# Reading side-chain changes in a minibinder for a GyrI-like protein

The starting design is an 81-residue, three-helix minibinder modelled against a GyrI-like small molecule binding domain-containing protein from Schleiferilactobacillus. All structures and binding effects described here are computed, not measured.

Target sequence: MAEIKDVGAMRMIGYPYLPTMMDGNGSFYSAWEEFMHSDAPKQLDAHQTGEKNRTALIVFSPYSFVYYIGSLFPVGTKSFGDFVTFDLPDSKAAVHTEPADTVIYQIGVNQGIERLMKQFTEAELEIPKHLALTSHPYLVQRWDLDDQSQVHDHSGIMYIGEEQDSHPDEYDD

Starting binder sequence: MKKLLFDAEGLLMLARQEKKPQPENPRLKRFVRKEYPKLKKKVKEAEEEAKKESPEKQKKNAKYFKRFYEILKEVKEILNQ

The binder's first helix lies across the target's strands, near target Pro16, Ser64 and Val66. Its second helix meets target Tyr15, Leu18, Met21 and Val84, while its third reaches the target's acidic tail around Tyr171. Every change is made in the binder, and each variant is built from and compared with the current lead, the best design so far.

## 1. L14M

Binder Leu14, in the first helix, rests against target Pro16 and Val66. With methionine here, predicted affinity is essentially unchanged, and the starting design remains the current lead.

Met14 keeps both partners and also reaches target Tyr17 and Leu18. A flexible hydrophobic side chain of similar size seems to fit, but touching more residues brings no evident benefit.

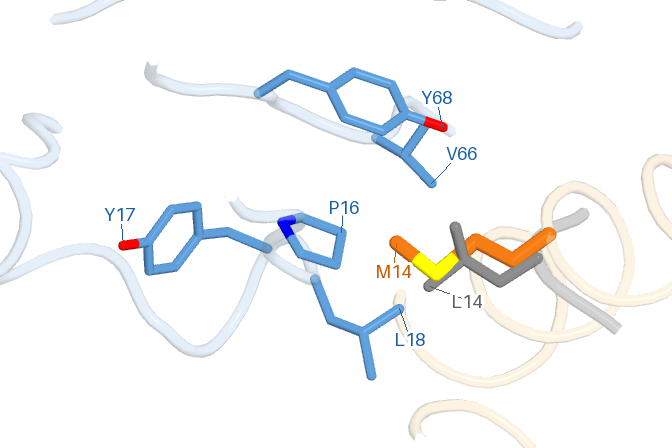
L14M beside target Pro16, Leu18 and Val66, with the old side chain in gray, the new one in orange and target residues in blue. The close-ups each come from a single predicted structure, whose polar contacts are dashed; the text goes by what most predictions agree on, which may be fewer bonds.

## 2. F6M

Binder Phe6, in the first helix, touches target Pro19 and makes a backbone hydrogen bond to target Ser64. Predicted affinity increases, and F6M is carried forward.

Met6 preserves these interactions and adds target Phe65, while binder Gly10 gains a backbone hydrogen bond to target Ser64. Replacing a rigid ring with a pliable chain may let the helix settle better against the strand.

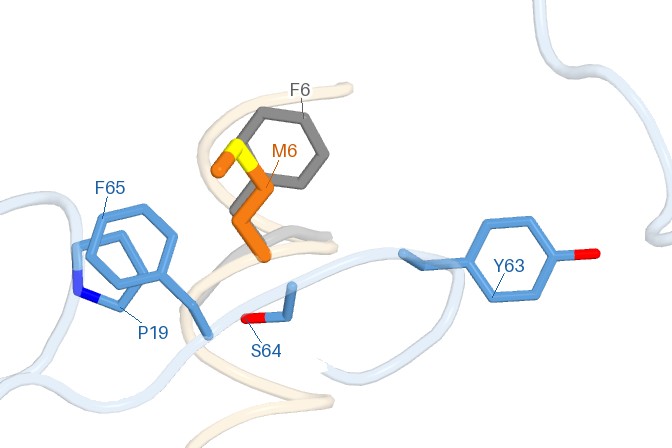
F6M with target Pro19, Tyr63, Ser64 and Phe65.

## 3. L11Q/N25E

Binder Leu11, in the first helix, grazes target Leu18, and Asn25, in the following loop, brushes target Phe83, Val84 and Thr85. The variant comes out behind in the prediction and is set aside.

Gln11 sits against target Leu18, but Glu25 has no lasting partner. New contacts elsewhere, including a salt bridge from binder Glu24 to target Arg11, do not compensate. The cost could lie in a polar group beside leucine or in a longer, charged loop residue.

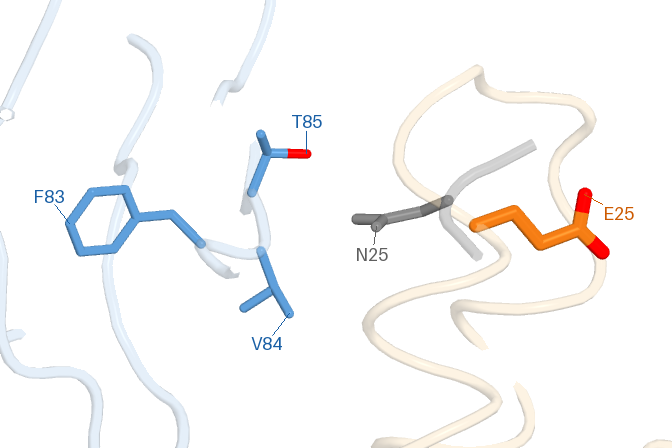
N25E near target Phe83, Val84 and Thr85.

## 4. L5H/L28P/F31I

Binder Leu5, in the first helix, contacts target Tyr171. In the second helix, Leu28 meets target Val84, and Phe31 covers target Pro16, Leu18 and Met21. Predicted affinity decreases sharply, so the current lead stands.

The variant cannot be placed reliably on the target. Proline probably disrupts the second helix, and the other changes may weaken hydrophobic contacts, but their effects cannot be separated.

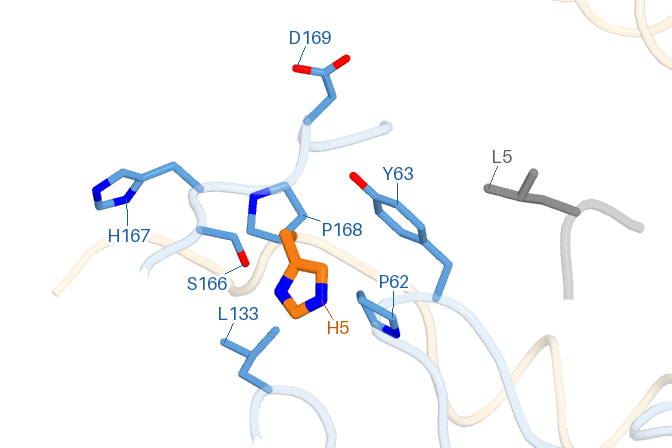
L5H overlaid on the current lead's pose, near target Pro62, Tyr63 and Asp169.

## 5. D7F/G10A

In the binder's first helix, Asp7 hydrogen-bonds to the side chain and backbone of target Thr20, and the Gly10 backbone bonds to target Ser64. This pair comes out ahead in the prediction, and both changes join the current lead.

Phe7 lies against target Leu18 and Thr20, and Ala10 touches target Pro19. Binder Lys2 and Lys57 also engage target Asp173, and binder Leu5 reaches target Tyr63. Covering nonpolar surface plausibly outweighs the lost hydrogen bonds, though neither change is tested alone.

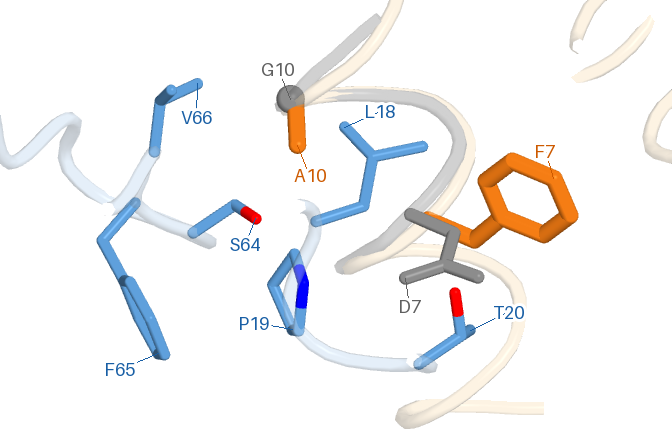
D7F/G10A with target Leu18, Pro19, Thr20 and Ser64.

## 6. K2N/R27I/R30Y

Binder Lys2, in the first helix, forms a salt bridge with target Asp173. In the second helix, Arg27 contacts target Gly81 and Asp82, and Arg30 pairs with that same aspartate. The variant falls far behind in the prediction, and none of its changes is kept.

No dependable binding arrangement emerges. Removing three positive charges that face acidic residues may cost too much attraction, although this does not show that each is needed.

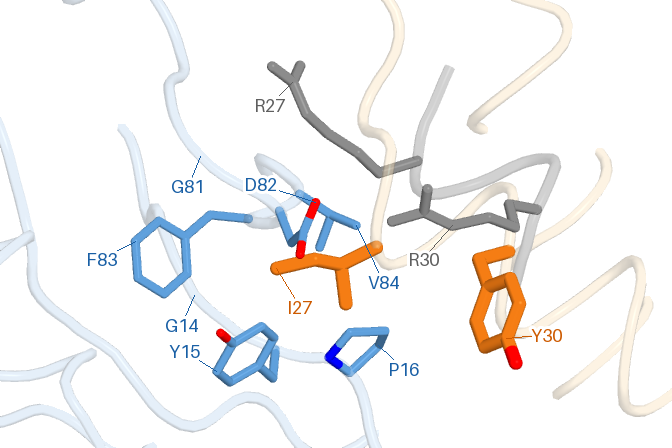
R27I/R30Y overlaid on the current lead's pose, near target Tyr15, Gly81 and Asp82.

## 7. F31K/E35G

In the binder's second helix, Phe31 covers target Pro16, Leu18 and Met21, and Glu35 leans on target Leu18. A large decrease in predicted affinity follows, leaving the current lead in place.

Lys31 retains only target Pro16, and Gly35 makes no consistent contact. The first helix also loses some contacts and gains others. Lysine is probably a poor substitute for an aromatic ring on this hydrophobic patch, and glycine may loosen the helix.

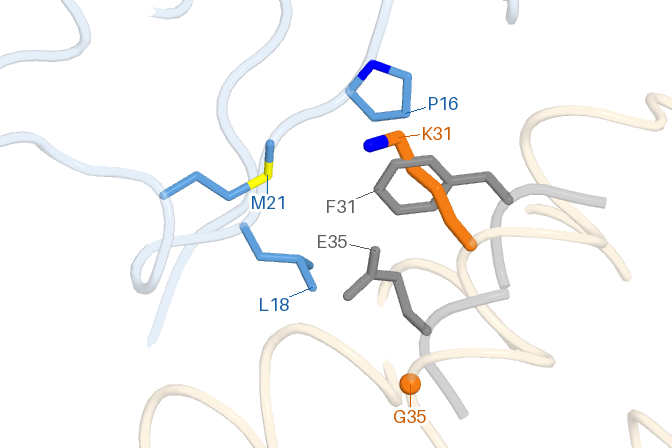
F31K/E35G with target Pro16, Leu18 and Met21.

## 8. F7V/N25D/K60R

Binder Phe7 contacts target Leu18 and Thr20, the loop residue Asn25 meets target Val84, and Lys60, in the third helix, skims target Asp172. Predicted affinity decreases, and the changes are dropped.

Val7 reaches only target Thr20, Asp25 makes just glancing contact, and Arg60 finds no regular partner. Valine may be too short to cover target Leu18. Both acidic replacements at binder position 25 accompany a decline, perhaps because target Asp82 is nearby, but neither is isolated.

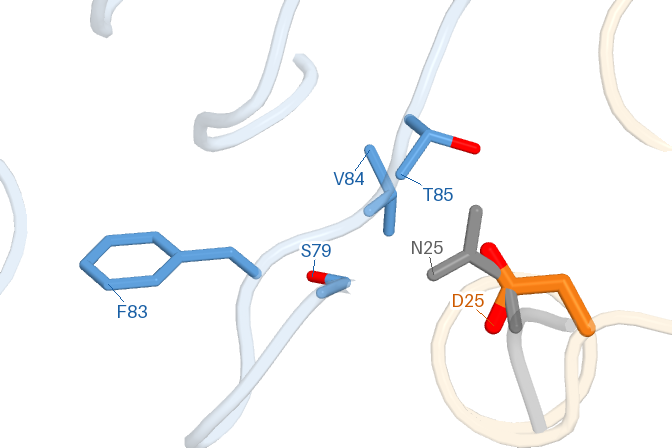
N25D near target Ser79, Phe83, Val84 and Thr85.

## 9. A10L/K63N

Binder Ala10 touches target Pro19. Lys63, in the third helix, lies along target Asp169 and Tyr171 and hydrogen-bonds to the backbone of target Glu170. The prediction puts this variant far behind, and the current lead is retained.

Its position on the target is uncertain. Leucine may be too bulky where the first helix runs close to the target, while asparagine lacks the reach and charge that lysine offers the acidic tail.

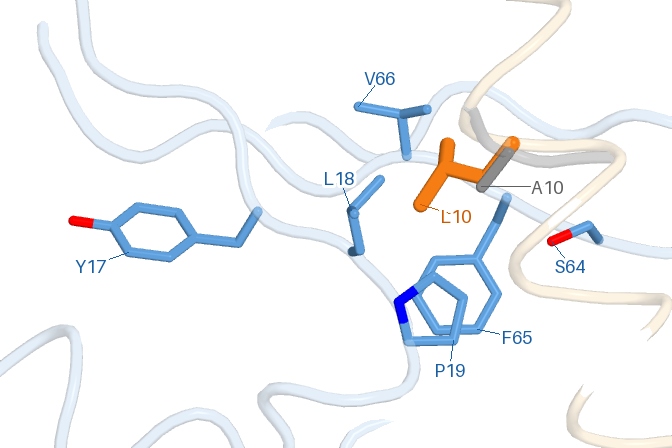
A10L overlaid on the current lead's pose, near target Pro19, Ser64 and Val66.

## 10. K3E/R27Y/E35N

Binder Lys3, in the first helix, has no stable target contact. In the second helix, Arg27 touches target Gly81 and Asp82, bonding to the glycine's backbone, and Glu35 meets target Leu18. Predicted affinity increases, making this the current lead.

Tyr27 rests against target Tyr15 and Asp82, Asn35 still touches target Leu18, and Glu3 remains without a partner. Aromatic contact between the tyrosines is a plausible explanation, but the gain belongs to the three changes together.

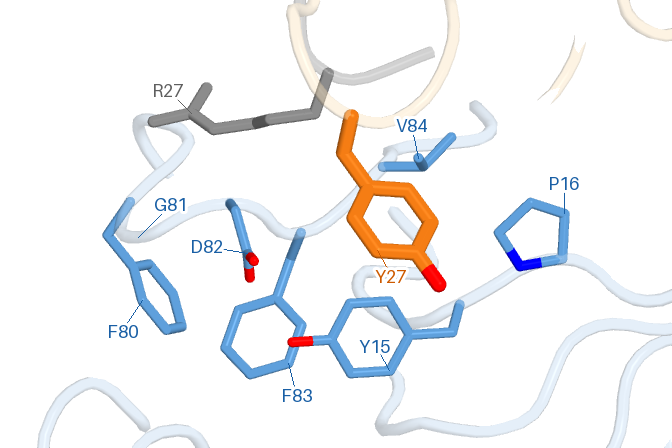
R27Y with target Tyr15, Gly81, Asp82 and Val84.

## 11. L14W

Binder Leu14 sits against target Pro16 and Val66. With tryptophan in its place, predicted affinity decreases steeply, so leucine stays.

The model yields no trustworthy placement. Because this change comes alone, the loss can be assigned to it. Leucine and methionine fare alike here, which suggests room for a medium hydrophobic side chain but not a rigid double ring.

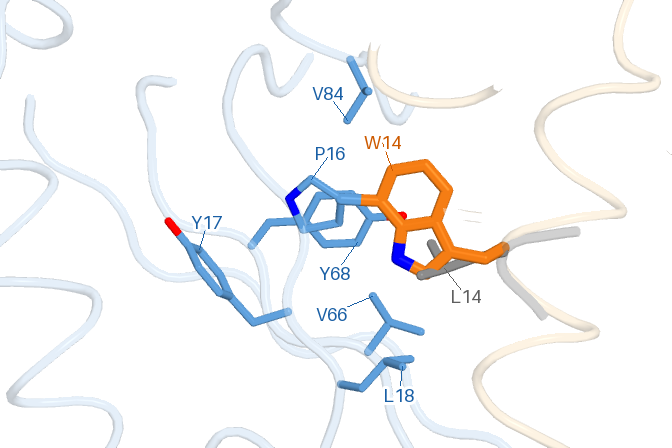
L14W among target Pro16, Leu18, Val66 and Tyr68.

## 12. A10G/N35E

Binder Ala10 contacts target Pro19, and binder Asn35 contacts target Leu18. Both changes restore starting residues. The variant comes out ahead in the prediction and becomes the current lead.

Gly10 regains its backbone hydrogen bond to target Ser64, Glu35 spans target Leu18 and Met21, and binder Leu14 also reaches target Leu18. Glycine may permit a closer approach, and glutamate offers a longer chain. The earlier gains may therefore have owed little to G10A or E35N: a change can ride along with more useful companions.

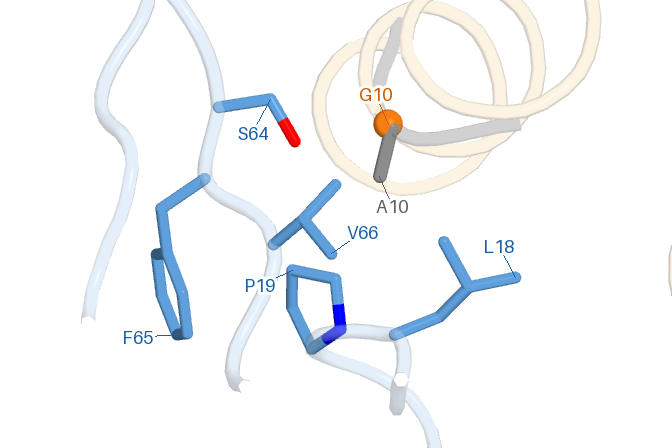
A10G with target Pro19, Ser64, Phe65 and Val66.

## 13. Q17D/Y64I

Binder Gln17, in the first helix, hydrogen-bonds to target Tyr68. Binder Tyr64, in the third, lies against target Tyr171 and Asp172 and bonds to the latter's backbone. Predicted affinity decreases greatly, and neither change is kept.

Asp17 still bonds to target Tyr68, but Ile64 holds only target Tyr171. Binder Lys63 trades its bond to target Glu170 for a salt bridge with target Asp169. A poorer fit to the tail seems likely, though the added negative charge could also contribute.

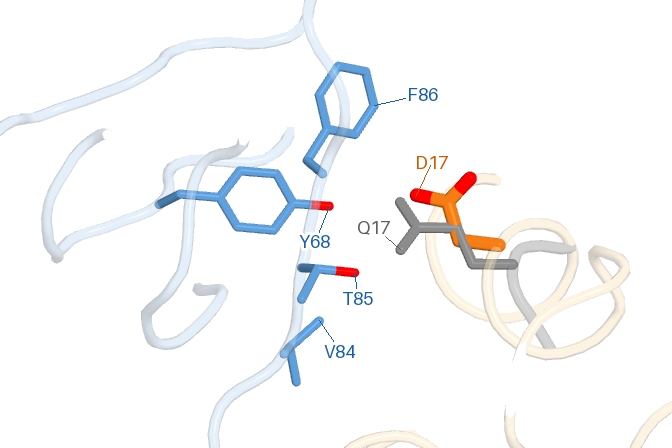
Q17D with target Tyr68, Val84 and Phe86.

## 14. M13G/Y27F

Binder Met13, in the first helix, nestles among target Val59, Ser61, Phe65 and Val66. Binder Tyr27 contacts target Tyr15, Asp82 and Val84. This pair comes out far behind in the prediction and is discarded.

Gly13 has no persistent target contact, and Phe27 loses target Tyr15. Deleting the methionine side chain probably leaves a hollow and destabilizes the helix, although the missing tyrosine hydroxyl may matter too.

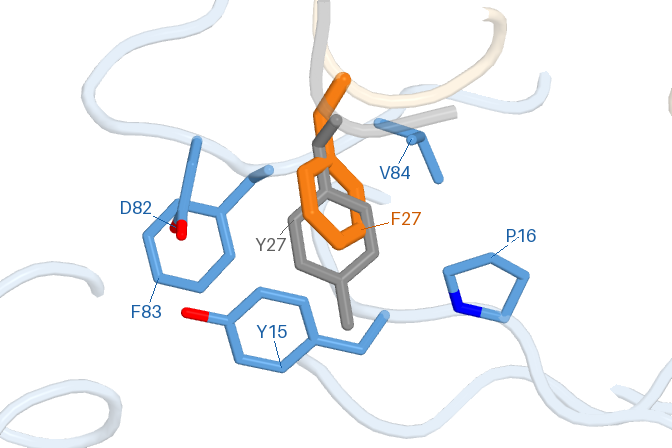
Y27F with target Tyr15, Asp82 and Val84.

## 15. M13R/L28F/K63L

These changes span all three binder helices. Met13 occupies the patch around target Val59 and Val66, Leu28 touches target Val84, and Lys63 engages target Asp169, Glu170 and Tyr171. The decrease in predicted affinity is large, and the current lead holds.

Without a reliable bound structure, the reasons are tentative. Arginine may bring charge into a largely nonpolar site, phenylalanine may crowd its neighbours, and leucine cannot reproduce lysine's polar interactions.

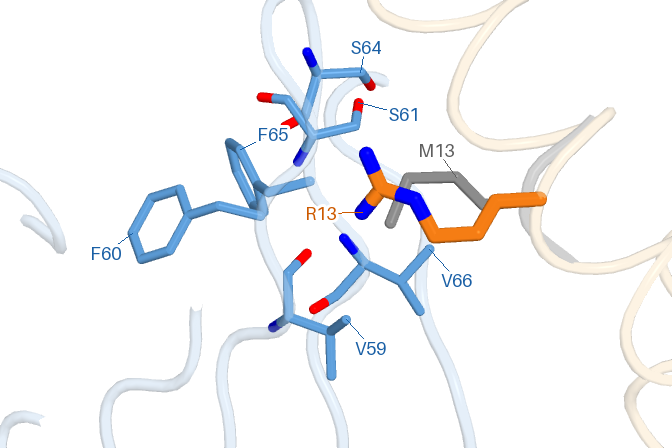
M13R overlaid on the current lead's pose, near target Val59, Ser61, Phe65 and Val66.

## 16. L5W/M6N/K57H

Binder Leu5 touches target Tyr63 and Tyr171, and binder Met6 meets target Pro19 and Ser64. Lys57, in the third helix, bonds to the backbone of target Asp173. The variant comes out behind in the prediction and is not adopted.

Trp5 keeps only target Tyr171, and His57 disengages. Asn6 retains target Pro19 and the backbone bond to target Ser64. Binder Lys63 and Tyr64 also lose their hydrogen bonds to the tail, suggesting that the combination disturbs that part of the interface.

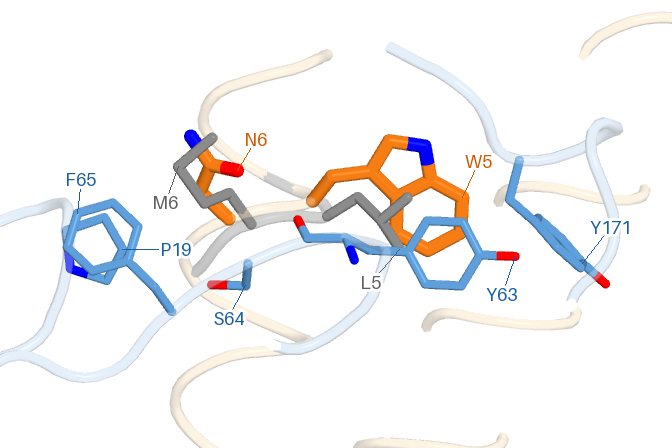
L5W/M6N with target Pro19, Tyr63, Ser64 and Tyr171.

## 17. K2Q/K57M

Binder Lys2 now only brushes target Tyr171 and Asp173, while binder Lys57 touches that aspartate and bonds to its backbone. Predicted affinity stays about level, and the current lead is unchanged.

Neither Gln2 nor Met57 maintains a target contact. Interactions at the very tip of the tail appear to contribute little, perhaps because it is mobile and exposed to water.

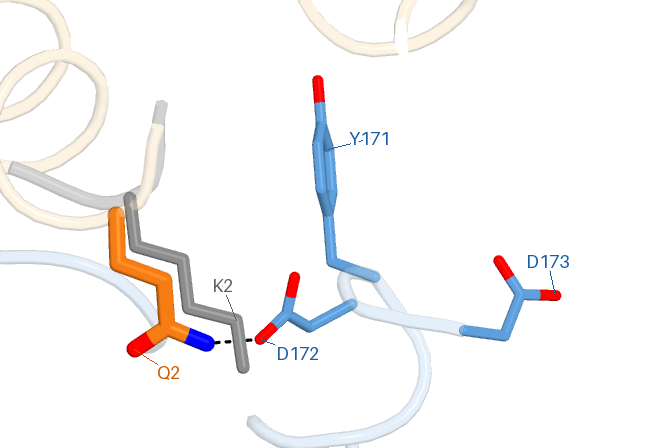
K2Q near target Tyr171, Asp172 and Asp173.

## The final design and what the target wants

The best design is variant 12, which differs from the start by K3E/F6M/D7F/R27Y. It comes out far ahead of the starting design in the prediction, and its interface is modelled with confidence.

Final binder sequence: MKELLMFAEGLLMLARQEKKPQPENPYLKRFVRKEYPKLKKKVKEAEEEAKKESPEKQKKNAKYFKRFYEILKEVKEILNQ

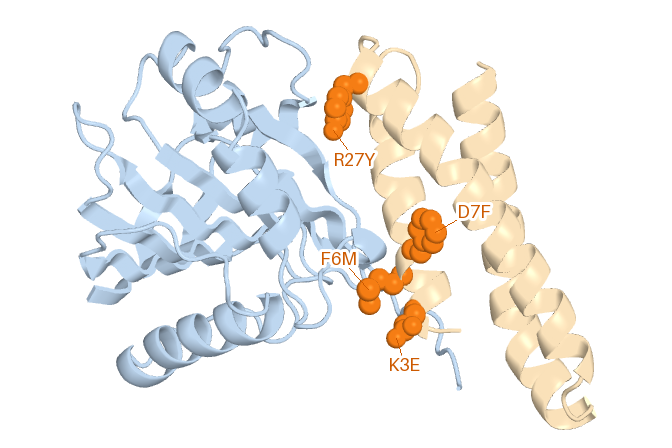
The whole final complex, with the target in pale blue, the binder in pale orange and the side chains that differ from the start as orange spheres.

The predictions favor a largely hydrophobic first helix fitted closely to the target's strands. This means flexible methionine at binder position 6, phenylalanine at 7 over target Leu18 and Thr20, and a very small residue at 10, with glycine in the best design. Binder Met13 and a medium hydrophobic residue at 14, leucine or methionine, cover the area around target Val66, while binder Gln17 bonds to target Tyr68.

On the second helix, they favor binder Tyr27 beside target Tyr15, Leu28 against target Val84, and Phe31 and Glu35 over target Leu18 and Met21. On the third, binder Lys63 and Tyr64 supply positive charge, an aromatic surface and hydrogen bonds to the acidic tail, whereas binder Lys2 and Lys57 appear dispensable.

The clearest thing to avoid is tryptophan at binder position 14. The predictions also disfavor variants with bulk at 10, glycine or arginine at 13, an acid at 25, proline at 28, lysine at 31, or the loss of Lys63 or Tyr64. Those changes all come in combinations, so the individual cost of each is less certain.